Reading the interface between a nanobody and a TetR-like domain

The surface under the binder is built from helices, with hydrophobic side chains in the middle and several charged ones around them. It belongs to a TetR-like C-terminal domain-containing protein from Micromonospora, and the binder is a nanobody of 123 residues. Every structure here is computed, and every change in binding is a prediction rather than a measurement.

Target sequence: TAWRDYARRHPGRYPAAQRVPDPADPEHVAAGRRALDTVYAILRGYGLTGDAAVDAARLFRSAVHGFITLEAAGGFGLPRGIDRSFDQLVAALDTAYRDWRS

Starting nanobody: QVQLVETGGGLVQAGGSLRLSCVASGGSDIILRQGWFRQAPGKERDFVAGILVLFGITYYQDSVKGRFTISRDNAKNTVYLQMNSLKPEDTAVYYCKALGVRLGPGVRPYHVWGRGTLVTVSS

Predicted structure:
């Protein structure tokens, strides 16, 4: 929340809200689709399909987008913290998806 | 489950370079993250470098930043650690680690380690 709120209040520091530089770039489109397909395959393993999978995938994408945005902006101070933070993000998602009501 | 095998360790003089390889095998599991850790004699296993595989983002321990480079060849399912400007303090057993996900019913994320490869940097 702080990073997205900060970017909206200070547009000169984060122009275009950290958007993908060229959504028409075939490699960026292909990479995004591969990542999304992978997420849906994982979610299917939790038994999440249909509307539940859409919501669960949005959670995954939002959390990962936040992680990538902070990493790209140089917001992480320690490399050990980055590795542990991603592990904790995955652990939290695993718990959420196991308990998800479809 | 993914299995990891490291190669490329050896003896090198200070200032030299080595390239470590970590080959992943084990079917169709998804690898979300891979990294290198090291353990010097009498020390705990410490993080060295990592890569978020789906996104290609790399990150490093401060002490190796600018000297070490992690990279991945997706076609060969192999992660590399290029180590330049090596110092005696880099002497350690280097381990590859992966965060994997088995697809299908009962999916669970898991961590797996390789057996390690010894790097010795002589002064």
């Amino acid at each position: 929340t702080a990073w997205r709120d900060y970017a909206r209040r200070h547009p000169g520091r984060y122009p275009a809200a950290q958007r993908v530089p060229d959504p028409a770039d075939p490699e960026h489109v292909a990479a995004g689709r591969r990542a999304l397909d992978t997420v849906y395959a994982i979610l299917r393993g939790y038994g999440l399909t249909g509307d539940a999978a859409v919501d669960a995938a949005r959670l995954f994408r939002s959390a990962v987008h936040g992680f990538i945005t902070l990493e790209a902006a140089g917001g992480f101070g320690l490399p050990r913290g980055i590795d542990r933070s991603f592990d904790q993000l995955v652990a939290a998602l695993d718990t959420a998806y196991r308990d998800w009501r479809s | 489950q993914v299995q990891l095998v490291e190669t490329g360790g050896g003896l090198v003089q200070a200032g030299g370079s080595l390239r470590l390889s970590c080959v992943a095998s084990g079917g169709s599991d998804i690898i979300l993250r891979q990294g290198w850790f090291r353990q010097a004699p009498g020390k705990e296993r410490d993080f060295v470098a990592g890569i978020l595989v789906l996104f290609g983002i790399t990150y490093y321990q401060d002490s190796v930043k600018g000297r070490f480079t992690i990279s991945r060849d997706n076609a060969k399912n192999t992660v590399y650690l290029q180590m330049n400007s090596l110092k005696p303090e880099d002497t350690a057993v280097y381990y590859c680690k992966a965060l994997g996900v088995r697809l299908g019913p009962g999916v669970r994320p898991y961590h797996v380690w390789g057996r390690g490869t010894l790097v010795t940097v002589s002064s």

Residues are numbered sequentially along each chain, not by an antibody scheme. All mutations are in the nanobody, and each mutant is compared with its parent, the best design up to that point.

Do Leu52→Ala, Leu54→Gly and Tyr59→Lys, made together in CDR2, tend to improve or spoil binding?

Result: They are predicted to spoil it badly, so the parent stays. In the parent, the leucines rest on the target's Phe86 and Thr38 respectively, and Tyr59 hydrogen-bonds to its Asp83. The mutant cannot be placed reliably on the target. Lost hydrophobic bulk is a plausible cause, but no single mutation can be blamed.

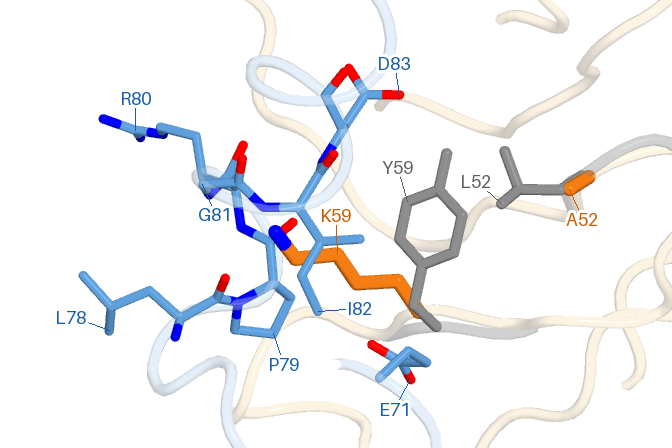
Tyr59→Lys and Leu52→Ala laid onto the parent's position near target Glu71 and Asp83, with old side chains gray, new ones orange and target residues blue. The close-ups each come from a single predicted structure, whose polar contacts are dashed; the text goes by what most predictions agree on, which may be fewer bonds.

Does Ile57→Gln damage binding?

Result: It doesn't; predicted binding is stable, and Ile57 is kept. Both side chains lie against the target's Ile68, so this CDR2 contact apparently tolerates a polar residue.

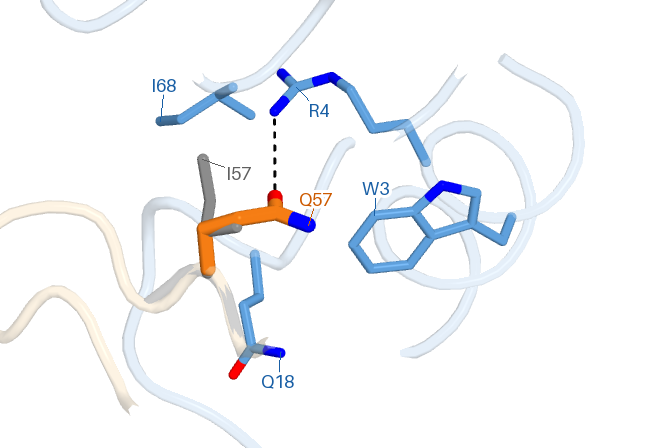
Ile57→Gln, with target Trp3, Arg4, Gln18 and Ile68.

If Arg33→His were the only difference from the parent, would binding remain the same?

Result: Yes, roughly, by prediction, and the parent stands. This CDR1 arginine forms salt bridges with the target's Asp83 and Asp87 and leans on its Phe86. Histidine keeps only the Phe86 contact, and the nanobody shifts. Those salt bridges seem dispensable here, though the shift may mask their loss.

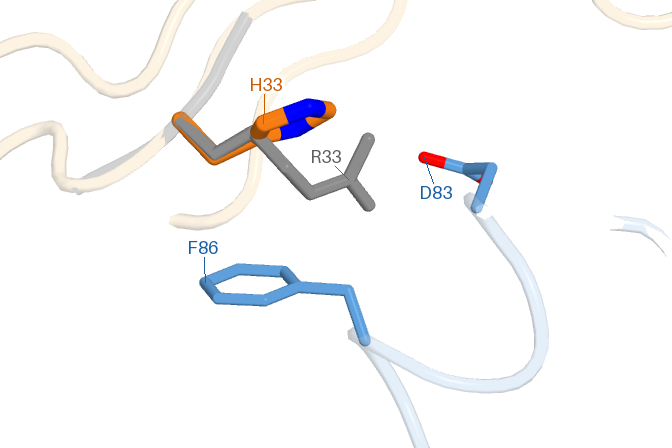
Arg33→His beside target Asp83 and Phe86.

Does binding get worse or better with Pro105→Gln?

Result: Most likely neither, as modelled, so the proline stays. It only grazes the target's Gly45, and glutamine finds no lasting partner. This CDR3 position appears to contribute little directly.

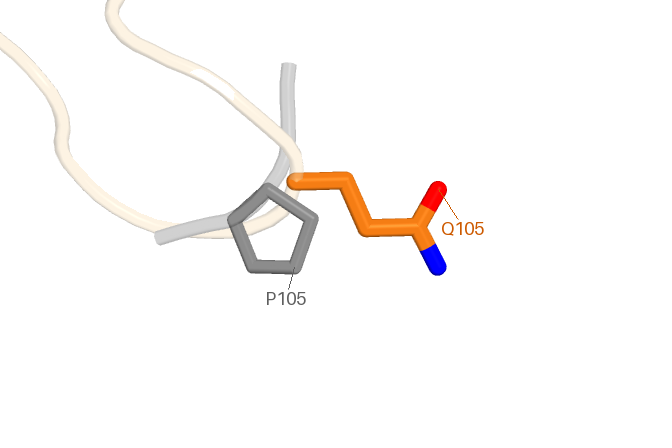
Pro105→Gln, with no target residue near enough to draw.

Does the combination of Tyr59→Trp, Leu99→Ser and Gly106→Leu tend to help or harm binding?

Result: It is predicted to harm it and is dropped. In the parent, Tyr59 hydrogen-bonds to the target's Asp83, Leu99 covers its Phe86 and Val90, and Gly106 makes a backbone hydrogen bond with its Gly45. No dependable arrangement emerges for the mutant. Serine offers little hydrophobic surface and leucine restricts a backbone more than glycine does, but these effects cannot be separated.

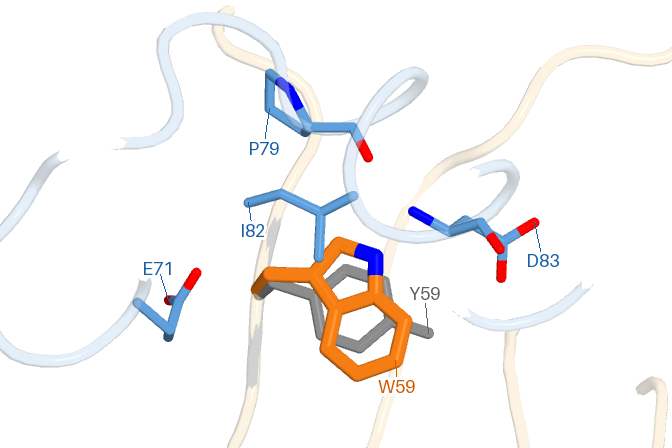
Tyr59→Trp laid onto the parent's position, near target Glu71, Pro79, Ile82 and Asp83.

Is Leu52→Tyr damaging to binding?

Result: It isn't; predicted binding improves, and this mutant becomes the parent. Leucine touches the target's Phe86. Tyrosine keeps that contact, reaches its Ile68 and hydrogen-bonds to its Glu71. An aromatic ring tipped with a hydroxyl seems well suited to a spot where hydrophobic surface meets a carboxylate. The nanobody also shifts, and its Arg108 gains a salt bridge with target Asp94.

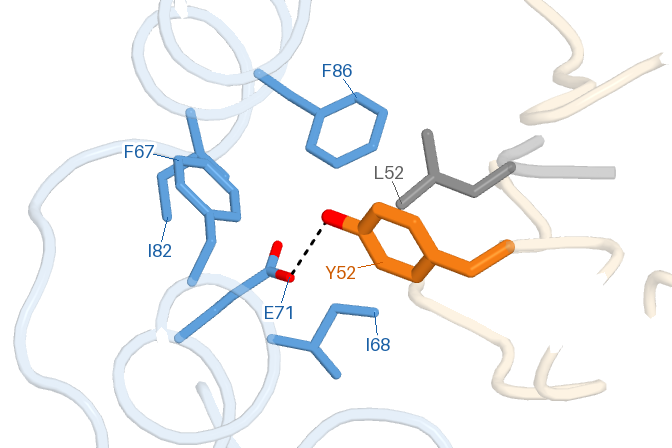
Leu52→Tyr among target Phe67, Ile68, Glu71, Ile82 and Phe86.

With Tyr59→Asn as the only change, would binding stay the same?

Result: No, it is predicted to increase greatly, and Asn59 joins Tyr52 in the new parent. After the previous shift, Tyr59 lies against the target's Glu71 and no longer bonds to its Asp83. Asparagine turns that touch into a hydrogen bond with Glu71, and the nanobody moves again. A compact amide probably suits the carboxylate better than a bulky ring does at this position.

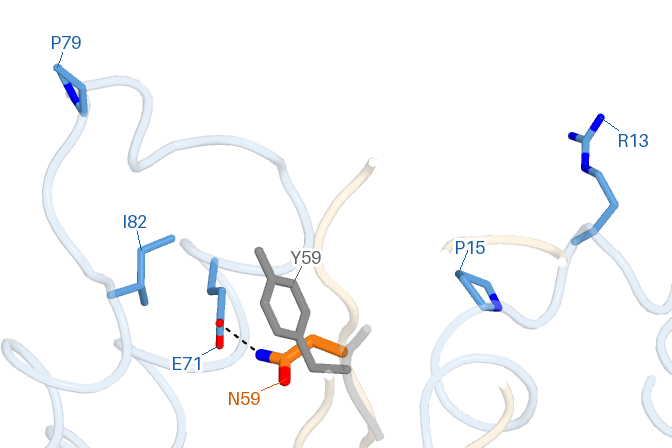
Tyr59→Asn, with target Arg13, Pro15, Glu71, Pro79 and Ile82.

Is binding worse or better with Gly56→Arg, Gly100→Ala and His111→Ser together?

Result: Better, most likely, according to the prediction, and all three are carried forward. In CDR2, Arg56 forms a salt bridge with the target's Glu27, where glycine had no partner. In CDR3, position 100 has no steady contact before or after, and Ser111 gives up histidine's hydrogen bond to target Asp87. The binder's Arg108 also loses its bridge to target Asp94. The new charge pair is a tempting explanation, but Arg56 is not tested alone.

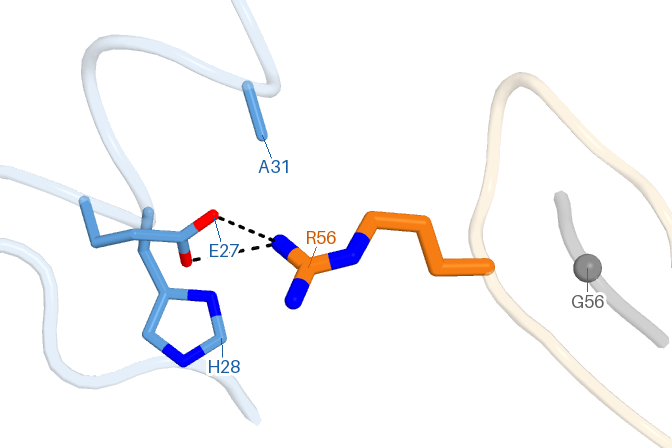
Gly56→Arg near target Glu27, His28 and Ala31.

Does Lys97→Trp tend to strengthen or weaken binding?

Result: It weakens predicted binding severely, and the lysine stays. From the base of CDR3, Lys97 forms salt bridges with the target's Asp83 and Asp87, whereas tryptophan merely brushes Asp87. The nanobody shifts, its Arg33 loses the bridge to Asp83, and its Leu32 leaves target Val90. Either lost charge or added bulk could be responsible.

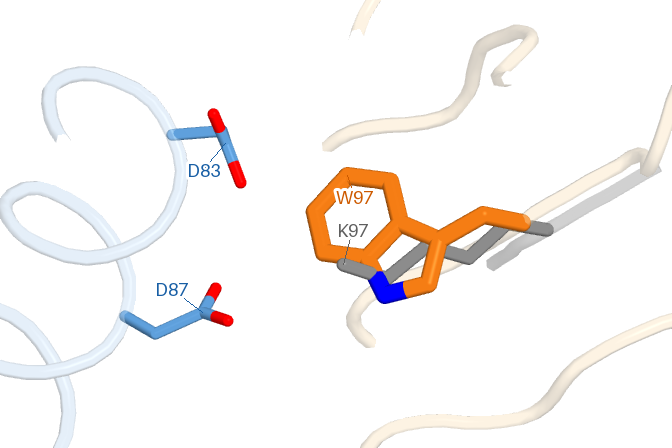
Lys97→Trp beside target Asp83 and Asp87.

Do Leu32→Val, Leu54→Val and Leu99→Lys together damage binding?

Result: They do; predicted binding suffers heavily, and the parent is retained. Leu32 sits on the target's Val90, Leu54 on its Ala35, Thr38 and Phe60, and Leu99 on its Phe86 and Val90. The mutant has no trustworthy placement. Shortening two side chains and putting a charge on hydrophobic surface could each be costly, though their shares are unknown.

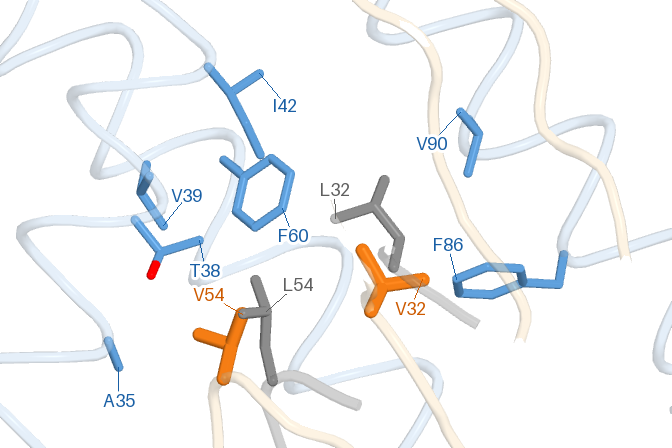
Leu54→Val and Leu32→Val, with target Ala35, Thr38, Phe60, Phe86 and Val90.

If only Arg108→Gly were changed, would binding hold steady?

Result: Yes, it is expected to stay about the same, and Arg108 remains. This CDR3 arginine lies near the target's Arg98, a like charge. Glycine removes that pairing but makes only glancing contact with target Tyr46, Asp94 and Arg98. An apparent repulsion is not always worth removing.

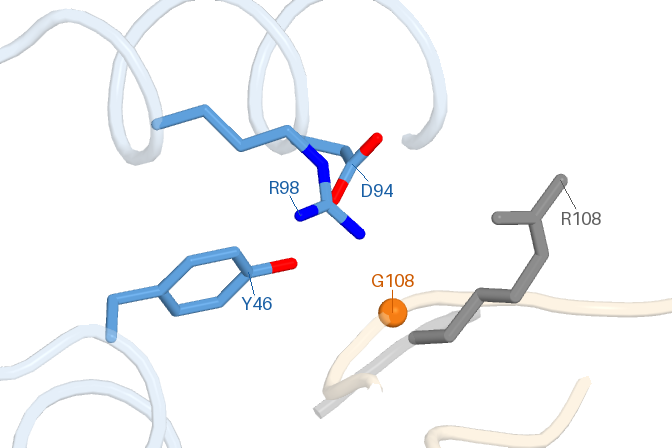
Arg108→Gly near target Tyr46, Asp94 and Arg98.

Does binding get worse or better with Leu32→Trp, Asn59→His and Gly104→Glu?

Result: Much worse, most likely, in the computed comparison, and none is adopted. Trp32 adds the target's Ile42 and Phe60 to leucine's contact with Val90. His59 keeps the hydrogen bond to target Glu71, and Glu104 loses glycine's faint touch on target Gly45. But the nanobody shifts, and its Ile30, Val101 and Val107 come off target Thr38, Ile42 and Gly45 respectively. Tryptophan may crowd its neighbors, although any of the three could contribute.

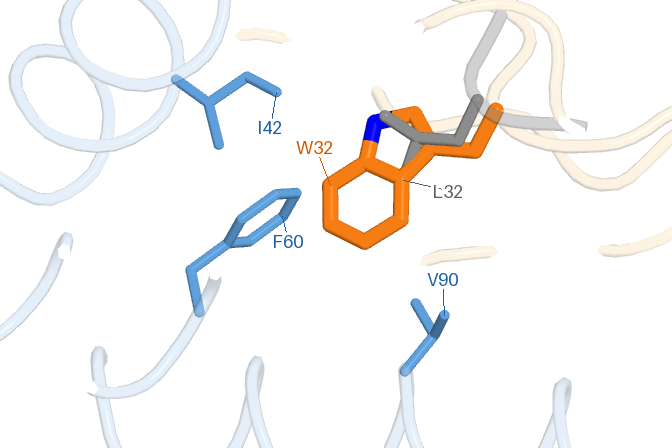
Leu32→Trp with target Ile42, Phe60 and Val90.

Does Ser28→Thr tend to improve or spoil binding?

Result: It seems to do neither in the prediction, so serine is kept. Neither residue makes steady contact from this CDR1 position, which presumably leaves the extra methyl group nothing to do.

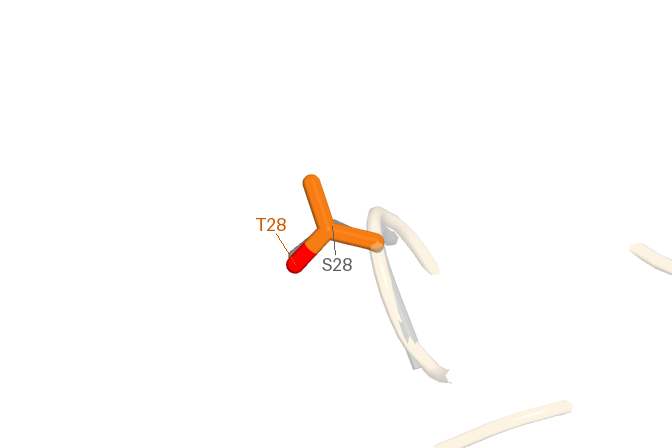
Ser28→Thr, with no target residue close enough to appear.

Does Phe55→Val harm binding?

Result: It doesn't; modelled binding is about level, and the parent is unchanged. The CDR2 phenylalanine lies across the target's Val64 and Ile68, while valine scarcely reaches Ile68. The binder's Leu54 also loses touch with target Phe60. The contacts do not explain why these losses cost so little.

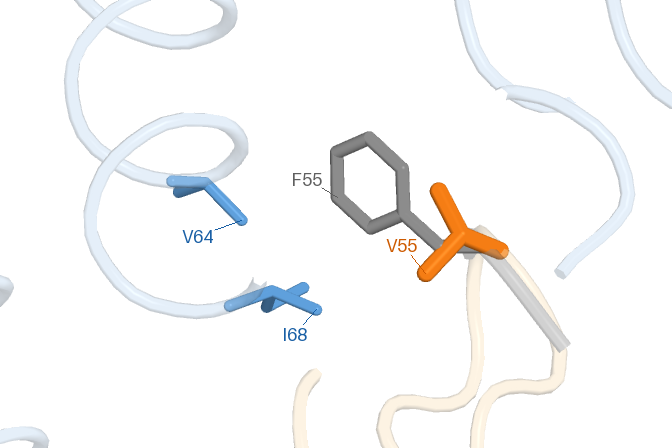
Phe55→Val beside target Val64 and Ile68.

Were Thr58→Lys the sole difference, would binding remain the same?

Result: Yes, it is predicted to remain much the same, and threonine stays. Neither side chain engages the target steadily from this CDR2 position. Positive charge without a partner appears to add nothing.

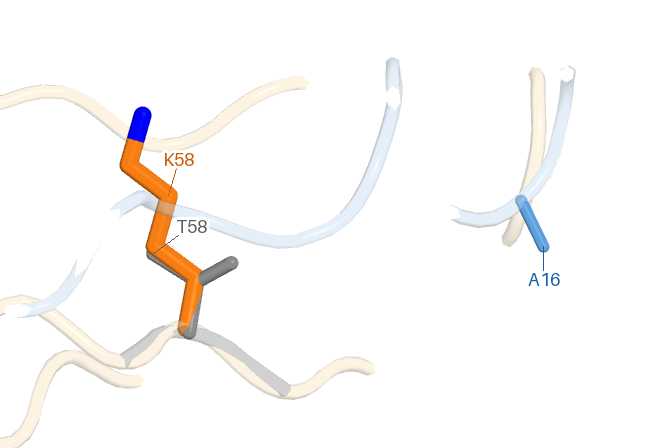
Thr58→Lys, with target Ala16.

Is binding worse or better with Tyr52→Leu, which restores the starting residue?

Result: Far worse, most likely, as predicted, so Tyr52 stays. Leucine still touches the target's Ile68 and Phe86, but loses both the packing and the hydrogen bond with its Glu71. The binder's Leu54 and Phe55 also part from target Phe60 and Ile68 respectively. Tyrosine probably both engages Glu71 and helps seat the rest of CDR2.

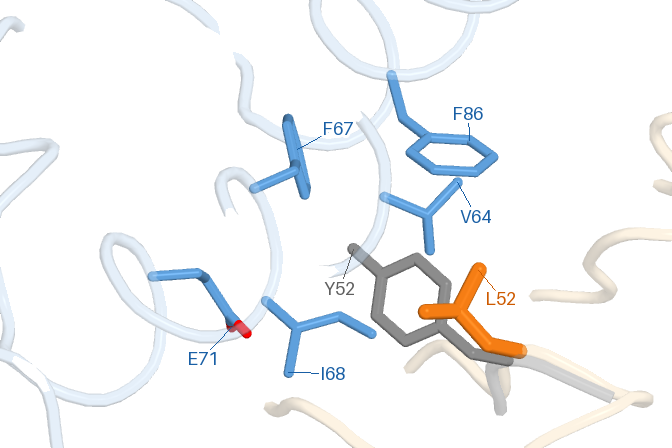
Tyr52→Leu among target Val64, Phe67, Ile68, Glu71 and Phe86.

Does Leu103→Met tend to help or hinder binding?

Result: It seems to do neither, as computed, and leucine is retained. Both residues rest on the target's Ile42, so this CDR3 site apparently accepts either hydrophobic side chain.

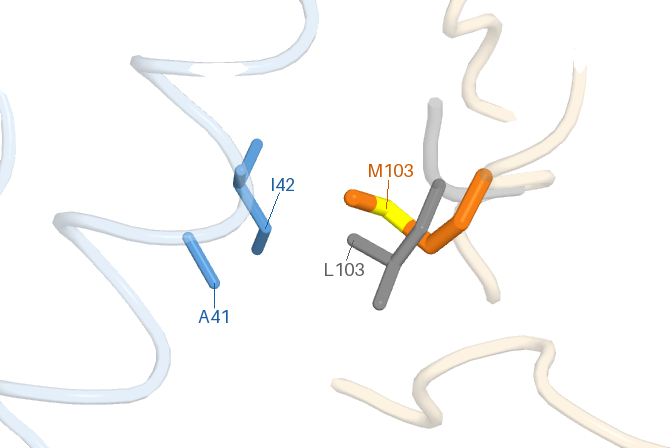
Leu103→Met next to target Ala41 and Ile42.

Does Lys97→Ile damage binding?

Result: It does; predicted binding falls steeply, and Lys97 is kept. Isoleucine makes no steady target contact, the salt bridges to the target's Asp83 and Asp87 vanish, and the nanobody shifts. Since this smaller residue fares as poorly as tryptophan, lost charge is a likelier common cause than bulk.

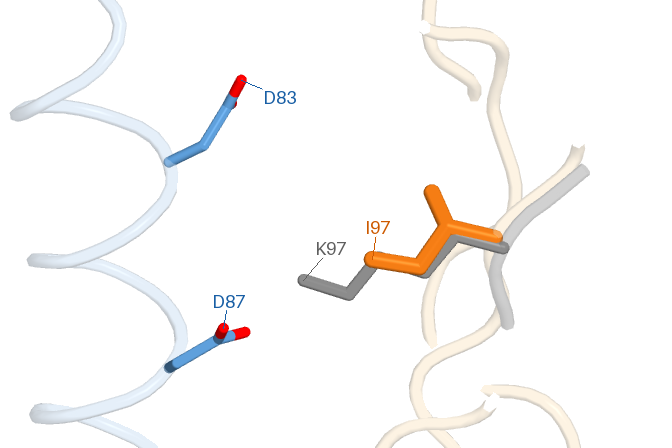
Lys97→Ile beside target Asp83 and Asp87.

With Arg33→Leu, Tyr52→Met and Val107→Tyr together, would binding stay the same?

Result: No, it is predicted to decrease sharply, and the parent stands. In the parent, Arg33 pairs with the target's Asp83, Tyr52 bonds to its Glu71, and Val107 lies on its Gly45 and Tyr46 with a backbone hydrogen bond to its Arg98. The mutant's position on the target is uncertain. Losing Tyr52 is a reasonable suspect, given the leucine result, but is not isolated here.

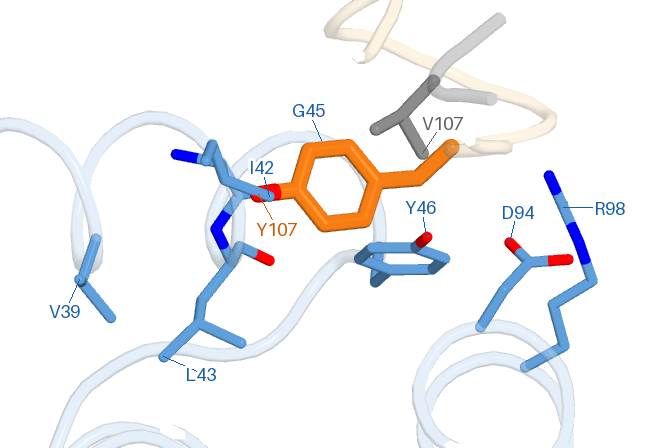
Val107→Tyr laid onto the parent's position, near target Ile42, Gly45, Tyr46, Asp94 and Arg98.

The best design overall carries Leu52→Tyr, Gly56→Arg, Tyr59→Asn, Gly100→Ala and His111→Ser. It is predicted to bind far better than the starting nanobody, and its interface is modelled with confidence.

Final nanobody: QVQLVETGGGLVQAGGSLRLSCVASGGSDIILRQGWFRQAPGKERDFVAGIYVLFRITNYQDSVKGRFTISRDNAKNTVYLQMNSLKPEDTAVYYCKALAVRLGPGVRPYSVWGRGTLVTVSS

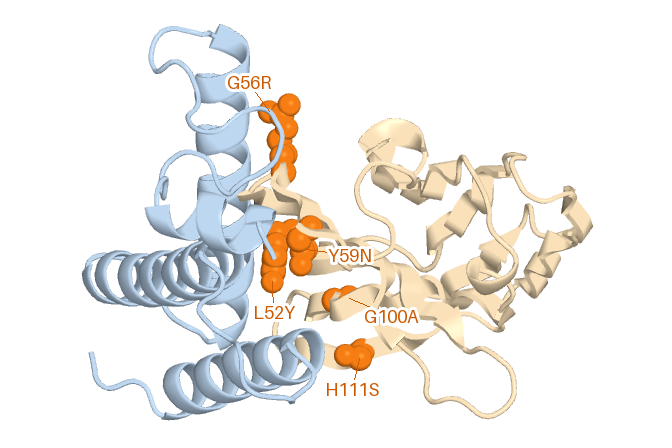
The whole final complex, with the target pale blue, the binder pale orange and side chains that differ from the start as orange spheres.

What, then, does this target want from a binder? The predictions most clearly favor specific partners for its acidic residues. Its Glu71 is well served by tyrosine at binder position 52, whose ring also covers target Ile68 and Phe86, and by a compact hydrogen-bonding asparagine at 59. Its Asp83 and Asp87 call for the positive charge of Lys97. Arg56 opposite target Glu27 is also favored, though only as part of a group of mutations.

Between these polar sites, the favored design lays Leu32, Leu54 and Leu99 over the target's Thr38, Phe60, Phe86 and Val90, with Val101 and Leu103 on its Ile42. Keeping the three leucines at 32, 54 and 99 is prudent, although the evidence comes only from combined mutations. Binder positions 28, 33, 55, 57, 58, 103, 105 and 108 each tolerate the single substitution tried, without a predicted gain.

The predictions argue against an uncharged residue at 97, against trading Tyr52 for an aliphatic side chain, and against changing several hydrophobic contacts at once. They also give little reason to add charge where it has no partner, or to prize new contacts that come at the expense of existing ones.